The target was the bacterial FliG C-terminal domain-containing protein.

Target sequence: NTAIQEILKRADKKALTLALKGADDELKEKFFSNMSKRGVEAMKEEMEFMGPVKLKDVEKAQHEIVEIVRELDSE

Starting nanobody, numbered sequentially like the target: QVQLVESGGGLVQAGGSLRLSCAASGRTFSTYVMAWFRQAPGKEREFVAAVLSRRITLYADSVKGRFTISRDNAKNTVFLQMNSLKPEDTAVYYCAAGRSILRASVEDEYDYWGQGTQVTVSS

Structure prediction before any mutation:
């Protein structure tokens, strides 16, 4: 939970939303459980509003999140 | 090349506990997402748990609260502590290594697999 909260603090919110769109449902729930109900609802609405997205953009966003995870491991 | 060897399986009464180990050989163990999957007779292999990073773990709903995955990078070993075991946990348990943090529950994202260890939970 602490690591998830730190990712939430560091990540660009648009990038996180895009990365999670392609992520495991279980992982999405782990992020959602560390957010306010209002924040979760806003993110789910943004995911729905985005509609079809380019694979390249999803991959770029996912790379940004993975880099934050790697940074946290090295601290 | 990474080789994975599971151990710790066996026969246990319902309500009991077992601890599975997965010894990894090869380079760069610390950079892999490590996971446990299981396959019961007549069923498809299903995700159990994963260690995405040193600080992030993921669990299937069916085992959440009963199972704990952990890793020891110094020993190149992943553990699965299984408590409050039920007959429906009976399966061959497989250790797997892959690189996908965001799709860790997807078996196709895993490059290396162990041979499996049998866990049998009697009623």
């Amino acid at each position: 939970n602490t690591a998830i909260q730190e990712i939430l603090k560091r990540a660009d919110k648009k990038a996180l939303t895009l990365a999670l769109k392609g992520a495991d449902d279980e992982l999405k729930e782990k992020f959602f459980s560390n957010m306010s109900k209002r924040g979760v609802e806003a993110m789910k609405e943004e995911m729905e509003f985005m509609g079809p997205v380019k694979l390249k953009d999803v991959e770029k966003a996912q790379h940004e999140i993975v880099e934050i995870v790697r940074e946290l491991d090295s601290e | 090349q990474v080789q994975l060897v599971e151990s710790g399986g066996g026969l246990v009464q319902a309500g009991g506990s077992l601890r599975l180990s997965c010894a990894a050989s090869g380079r760069t163990f610390s950079t892999y997402v490590m996971a446990w999957f299981r396959q019961a007779p007549g069923k498809e292999r299903e995700f159990v748990a994963a260690v995405l990073s040193r600080r992030i773990t993921l669990y299937a709903d069916s085992v959440k609260g009963r199972f704990t995955i952990s890793r020891d990078n110094a020993k190149n070993t992943v553990f699965l502590q299984m408590n409050s075991l039920k007959p429906e946990d009976t399966a061959v348990y497989y250790c797997a290594a892959g690189r996908s943090i965001l799709r860790a529950s997807v078996e196709d994202e895993y490059d290396y697999w162990g041979q499996g260890t049998q866990v049998t939970v009697s009623s």

All structures and binding outcomes here were predicted from models of the complex, and none was measured.

## Trial 1: Positions 54 and 102

Lysine in place of both Arg54 (CDR2) and Leu102 (CDR3) ranked far worse than the starting nanobody, which remained the baseline. Arg54 had hydrogen-bonded through its backbone to target Asp73, while Leu102 had touched target Gln62 and formed a backbone-to-backbone hydrogen bond with Asp24. The variant could not be placed reliably. A charge at 102, near nonpolar target residues, was one plausible cause.

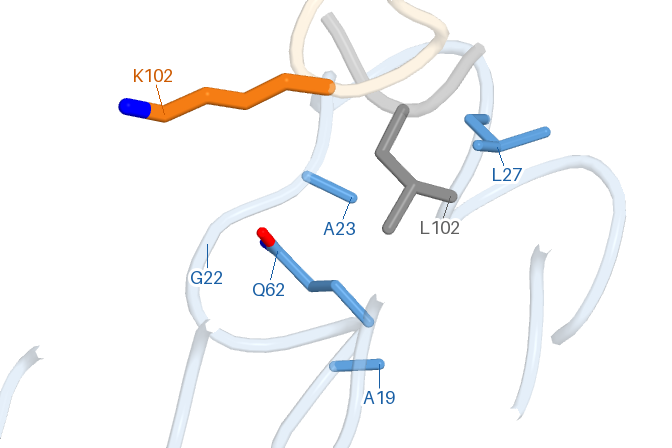
Lysine (orange) in place of Leu102 (gray), overlaid on the baseline pose, with target Ala19, Ala23, Leu27 and Gln62 in blue. Only one of the repeated predictions is pictured each time, with dashes for its possible hydrogen bonds; the text counts only contacts that most of the models share.

## Trial 2: Positions 56 and 104

With glutamate in place of Ile56 (CDR2) and tyrosine in place of Ala104 (CDR3), the calculation strongly disfavored the design and found no dependable binding mode. Ile56 had nestled against target Ala3, Ile4, Lys30 and Val69, a largely nonpolar patch where burying a carboxylate would probably be costly. Tyrosine may also have crowded target Asp24, which Ala104's backbone had hydrogen-bonded.

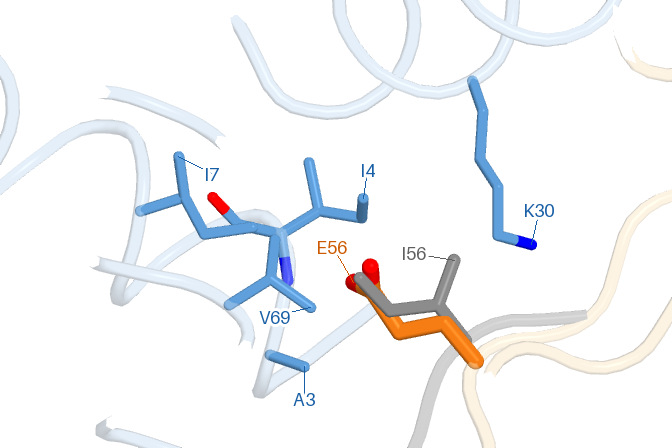
Glutamate in place of Ile56, overlaid on the baseline pose near target Ala3, Ile4, Lys30 and Val69.

## Trial 3: Positions 54 and 105

Glutamine in place of Arg54, with alanine in place of Ser105 (CDR3), ranked better and became the baseline. Gln54 kept the backbone hydrogen bond and contact with target Asp73, suggesting that a positive charge was unnecessary. Ala105 retained its backbone bond to target Asp24 but exchanged the hydroxyl's bond for simple contact. These small differences did not explain the gain.

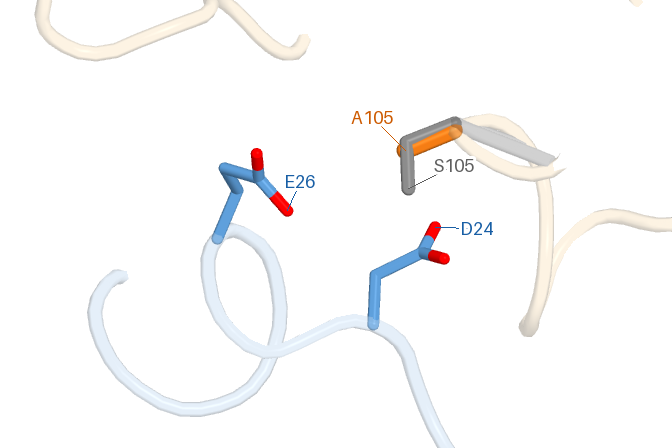
Alanine in place of Ser105, beside target Asp24 and Glu26.

## Trial 4: Positions 103 and 104

Predicted affinity fell sharply with lysine in place of Arg103 and histidine in place of Ala104, both in CDR3, and the modelled placement became uncertain. Arg103 had only grazed target Gly22 and Asp24, and lysine preserved its charge. Suspicion therefore fell on the histidine, another aromatic ring at 104, although it was not tested alone.

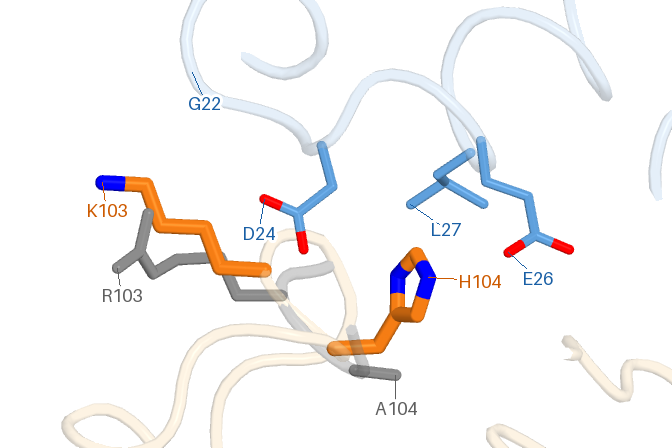
Lysine in place of Arg103 and histidine in place of Ala104, near target Gly22, Asp24, Glu26 and Leu27.

## Trial 5: Positions 102 and 105

Phenylalanine in place of Leu102 and serine in place of Ala105 gave a better predicted binder, which was carried forward. Leucine had touched target Gln62 and Val66. The ring reached Ala19, Ala23, Leu27, Gln62 and Ile65 while keeping the backbone bond to Asp24, apparently filling a mostly hydrophobic pocket more completely. The restored serine added hydrogen bonds to target Asp24 and Glu26, so either substitution could have helped.

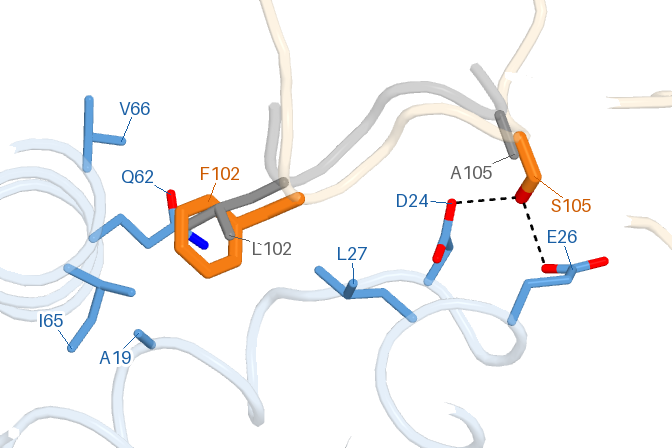
Phenylalanine in place of Leu102 and serine in place of Ala105, with target Ala19, Asp24, Glu26, Leu27, Gln62 and Ile65.

## Trial 6: Positions 54, 58 and 102

Serine in place of Gln54, lysine in place of Leu58 (CDR2) and leucine in place of Phe102 underperformed badly in silico, leaving no trustworthy complex. Leu58 had rested against target Glu26, Leu27 and Lys30, so lysine may have spoiled nonpolar packing and brought like charges together. Leucine at 102 had supported a defined pose earlier, making it unlikely to be the whole explanation.

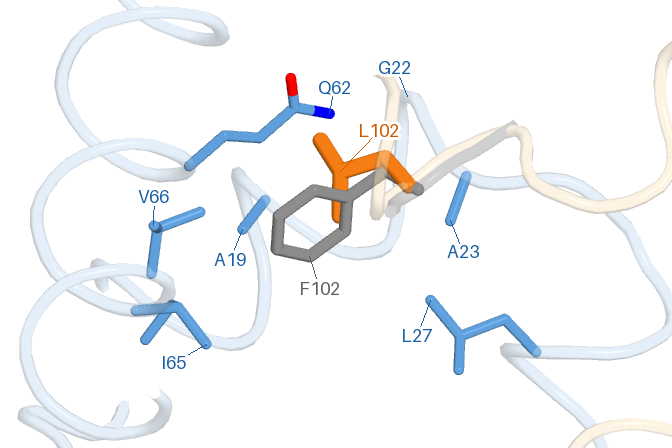
Leucine in place of Phe102, overlaid on the baseline pose among target Ala19, Ala23, Leu27, Gln62 and Ile65.

## Trial 7: Positions 31, 56 and 57

Methionine in place of Thr31 (CDR1), tyrosine in place of Ile56 and glutamate in place of Thr57 (CDR2) ranked far worse. The model settled on no convincing arrangement. Thr31 had made no consistent target contact, which pointed toward CDR2. Tyrosine may have fitted Ile56's patch poorly, or glutamate may have disturbed the backbone hydrogen bond from position 57 to target Lys30.

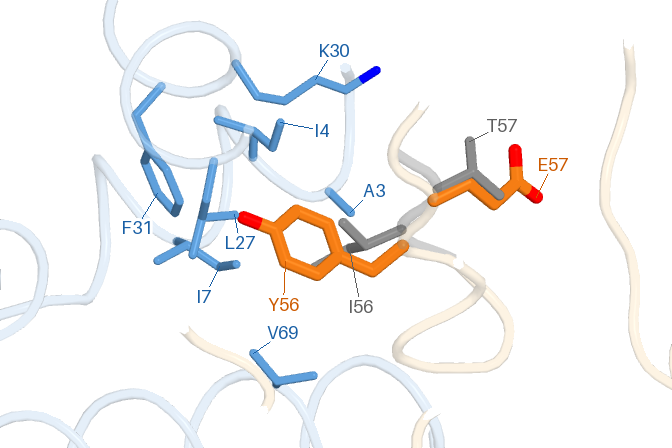
Tyrosine in place of Ile56 and glutamate in place of Thr57, near target Ala3, Ile4, Lys30 and Val69.

## Trial 8: Positions 53 and 106

The calculation disfavored tyrosine in place of Ser53 (CDR2) combined with alanine in place of Val106 (CDR3). Tyr53 lay against target Val69, which serine had only brushed, and Ala106 lost a faint contact with target Asp24. The binder's Arg55 gained a salt bridge to target Asp73, and its Ile101 and Phe102 gained contact with Val66. However, Arg55 left target Leu72 and Ile56 left Ala3, losses that may have outweighed the additions.

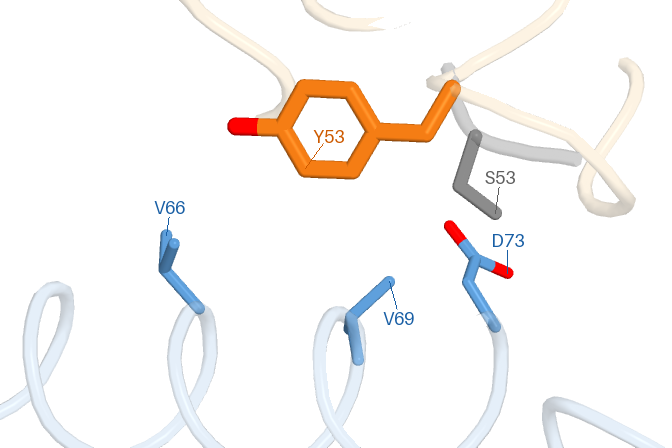
Tyrosine in place of Ser53, beside target Val66, Val69 and Asp73.

## Trial 9: Positions 102 and 103

Serine in place of Phe102 and glutamine in place of Arg103 made a much poorer predicted binder, with no well-defined position on the target. A small polar side chain would presumably have left the ring's pocket empty. Glutamine also removed a positive charge near target Asp24, though that contact had been marginal.

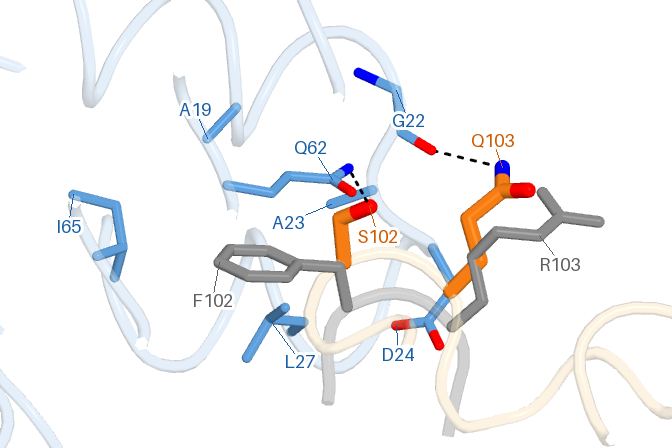
Serine in place of Phe102 and glutamine in place of Arg103, with target Ala19, Ala23, Asp24, Leu27 and Ile65.

## Trial 10: Positions 53 and 57

Asparagine in place of Ser53, with glutamine in place of Thr57, greatly decreased predicted affinity. Asn53 touched target Val69 and hydrogen-bonded to Asp73, and Gln57 kept the backbone bond to target Lys30. Yet the binder's Arg55 lost target Leu72, and Ile56 lost Val69. As in trial 8, enlarging residue 53 coincided with lost packing nearby, suggesting that it displaced its neighbors.

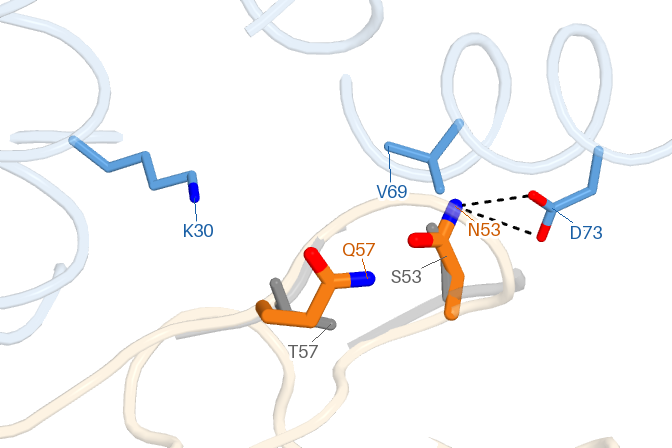
Asparagine in place of Ser53 and glutamine in place of Thr57, near target Lys30, Val69 and Asp73.

## Trial 11: Positions 55 and 106

A variant with tyrosine in place of Arg55 (CDR2) and phenylalanine in place of Val106 ranked worse. Tyr55 preserved contact with target Ala3 and Leu72 but lacked arginine's hydrogen bond to the Leu72 backbone. Phe106 pressed against target Asp24, but a nonpolar ring beside a carboxylate probably offered little compensation.

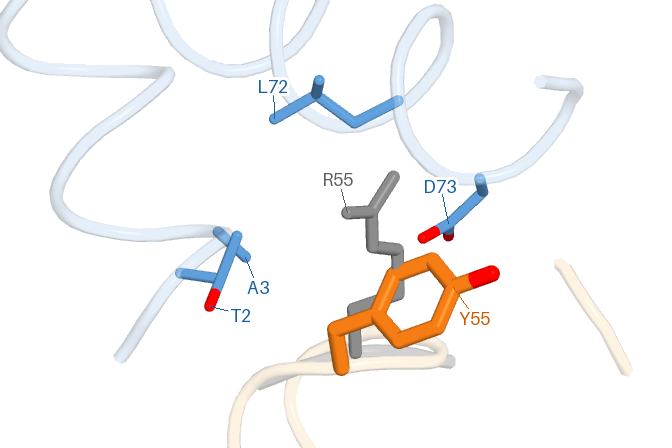
Tyrosine in place of Arg55, beside target Thr2, Ala3, Leu72 and Asp73.

## Trial 12: Positions 54 and 56

Lysine in place of Gln54 and tyrosine in place of Ile56 were strongly disfavored by the calculation. Lys54 lost its hold on target Asp73 despite their opposite charges, although the binder's Ser53 gained a hydrogen bond there. Tyr56 kept target Ile4 and Lys30 but exchanged Ala3 and Val69 for Leu27. The larger ring may have shifted the loop.

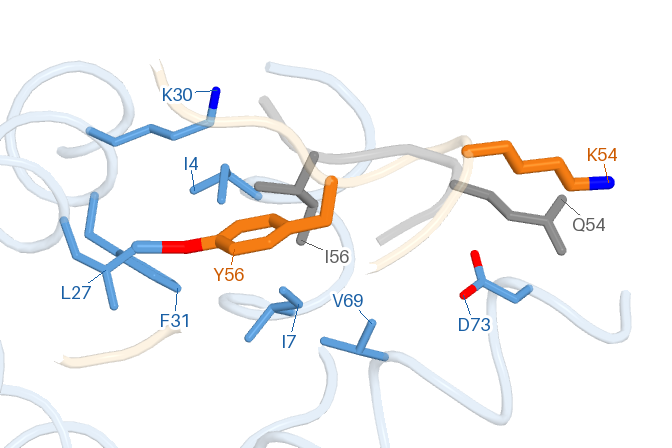
Lysine in place of Gln54 and tyrosine in place of Ile56, with target Ile4, Leu27, Lys30, Val69 and Asp73.

## Trial 13: Positions 59, 101 and 104

Histidine in place of Tyr59 (CDR2), methionine in place of Ile101 (CDR3) and proline in place of Ala104 outperformed the baseline in silico and replaced it. His59, like tyrosine, only skimmed target Glu26, while Met101 firmed up a light contact with target Val69. Proline, which has no backbone NH, traded the hydrogen bond to target Asp24 for packing and may have stiffened the loop favorably.

Nearby, the binder's Phe102 gained target Val66, and Arg103 settled against Ala23 and Asp24. Its Arg55 lost packing with target Leu72, and Ser105 lost the bond to Glu26. No substitution could be credited individually.

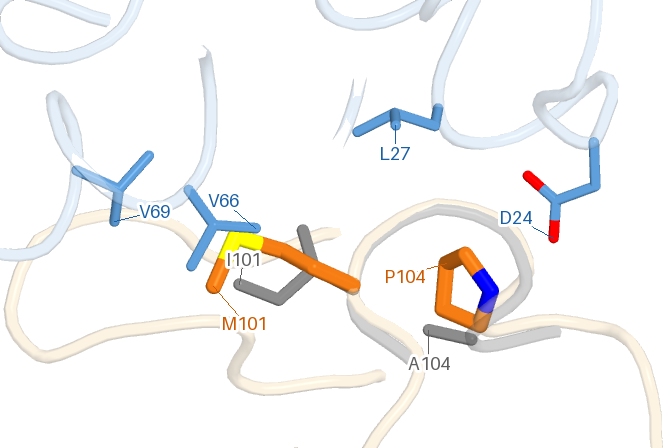
Methionine in place of Ile101 and proline in place of Ala104, with target Asp24, Leu27, Val66 and Val69.

## Trial 14: Positions 55 and 104

Predicted affinity decreased with glutamate in place of Arg55 and alanine in place of Pro104. Glu55 hydrogen-bonded to the backbone of target Ala3 but gave up arginine's bonds to the Leu72 and Glu75 backbones, plausibly because an acid suited that acidic end of the target poorly. Ala104 recovered its backbone bond to target Asp24. Despite some new contacts elsewhere, the binder's Phe47, Ile56 and Phe102 lost target Glu26, Val69 and Val66, respectively.

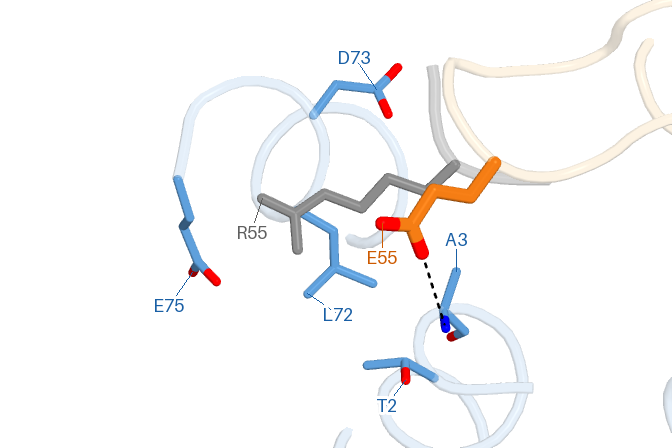
Glutamate in place of Arg55, near target Ala3, Leu72, Asp73 and Glu75.

## Trial 15: Positions 58, 102 and 105

Valine in place of Leu58, leucine in place of Phe102 and asparagine in place of Ser105 ranked far worse, and the complex could not be modelled with confidence. Shrinking residues 58 and 102 probably reduced packing around target Leu27, which both had touched. Asparagine may also have disrupted serine's hydrogen bonding to target Asp24.

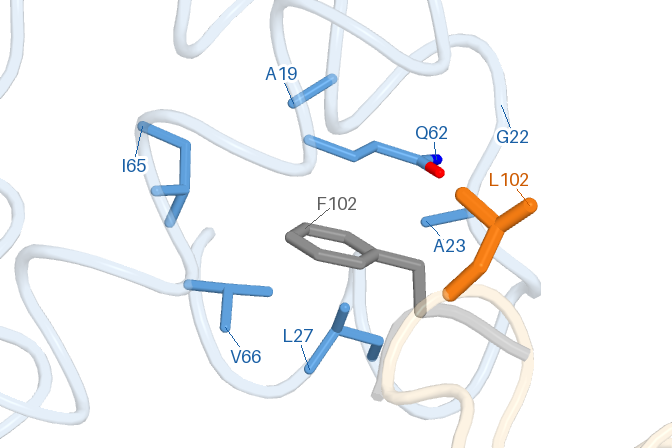
Leucine in place of Phe102, overlaid on the baseline pose near target Ala23, Leu27, Gln62, Ile65 and Val66.

## Trial 16: Positions 54, 101 and 102

Arginine in place of Gln54, isoleucine in place of Met101 and leucine in place of Phe102, all starting residues, yielded a far poorer predicted binder. Arg54 added a hydrogen bond to the backbone of target Asp73, and Ile101 touched target Val66 instead of Val69. Leu102 kept target Ala23, Leu27, Gln62 and the Asp24 backbone bond but lost Ile65 and Val66, consistent with an underfilled pocket.

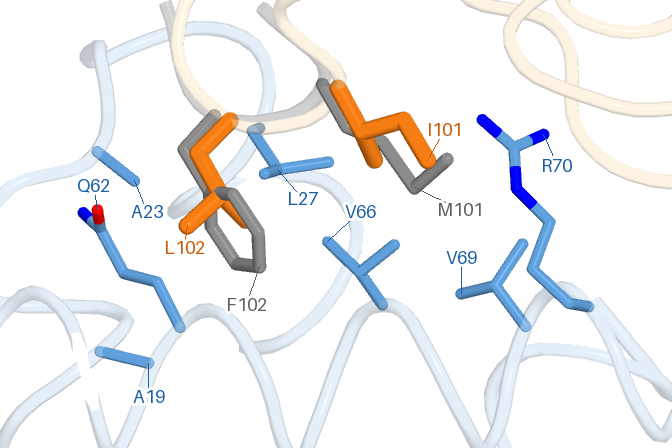
Isoleucine in place of Met101 and leucine in place of Phe102, with target Ala23, Leu27, Gln62, Val66 and Val69.

## The resulting design

The design from trial 13 was the best overall. It ranked far better than the start and had a confidently predicted interface, with Gln54, His59, Met101, Phe102 and Pro104 as its changed residues.

Its sequence: QVQLVESGGGLVQAGGSLRLSCAASGRTFSTYVMAWFRQAPGKEREFVAAVLSQRITLHADSVKGRFTISRDNAKNTVFLQMNSLKPEDTAVYYCAAGRSMFRPSVEDEYDYWGQGTQVTVSS

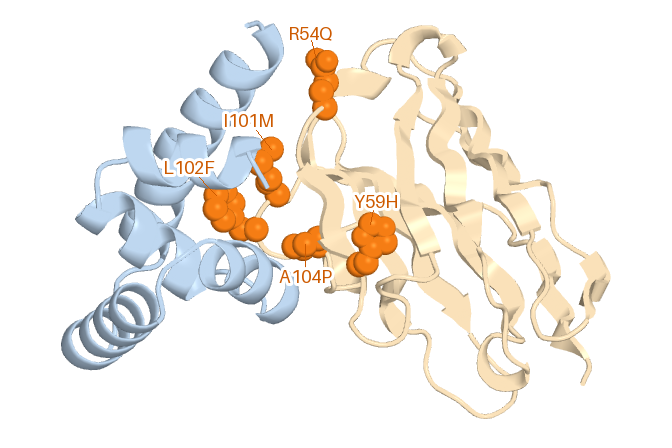
The final complex, with the target in pale blue, the binder in pale orange and side chains differing from the start as orange spheres.

## What the target wanted

In CDR3, the predictions favored a large hydrophobic residue at 102, with phenylalanine spanning target Ala23, Leu27, Gln62, Ile65 and Val66. They also favored compact residues at 104 and 105 around target Asp24, and methionine at 101 against Val69.

In CDR2, they favored aliphatic Ile56 against target Ala3, Ile4 and Val69, and Leu58 against Leu27. The polar anchors were Arg55, donating hydrogen bonds to the target's C-terminal backbone, and the backbones of Gln54 and Thr57, bonded to target Asp73 and Lys30.

Disfavored designs carried charges at 56, 58 or 102, smaller residues at 58 or 102, aromatic rings at 56 or 104, larger residues at 53, or replacements for Arg55. Because substitutions always came in groups, each preference remained an inference. Several variants gained hydrogen bonds yet ranked worse while losing nonpolar contacts, so the predictions appeared to favor preserving that packing first.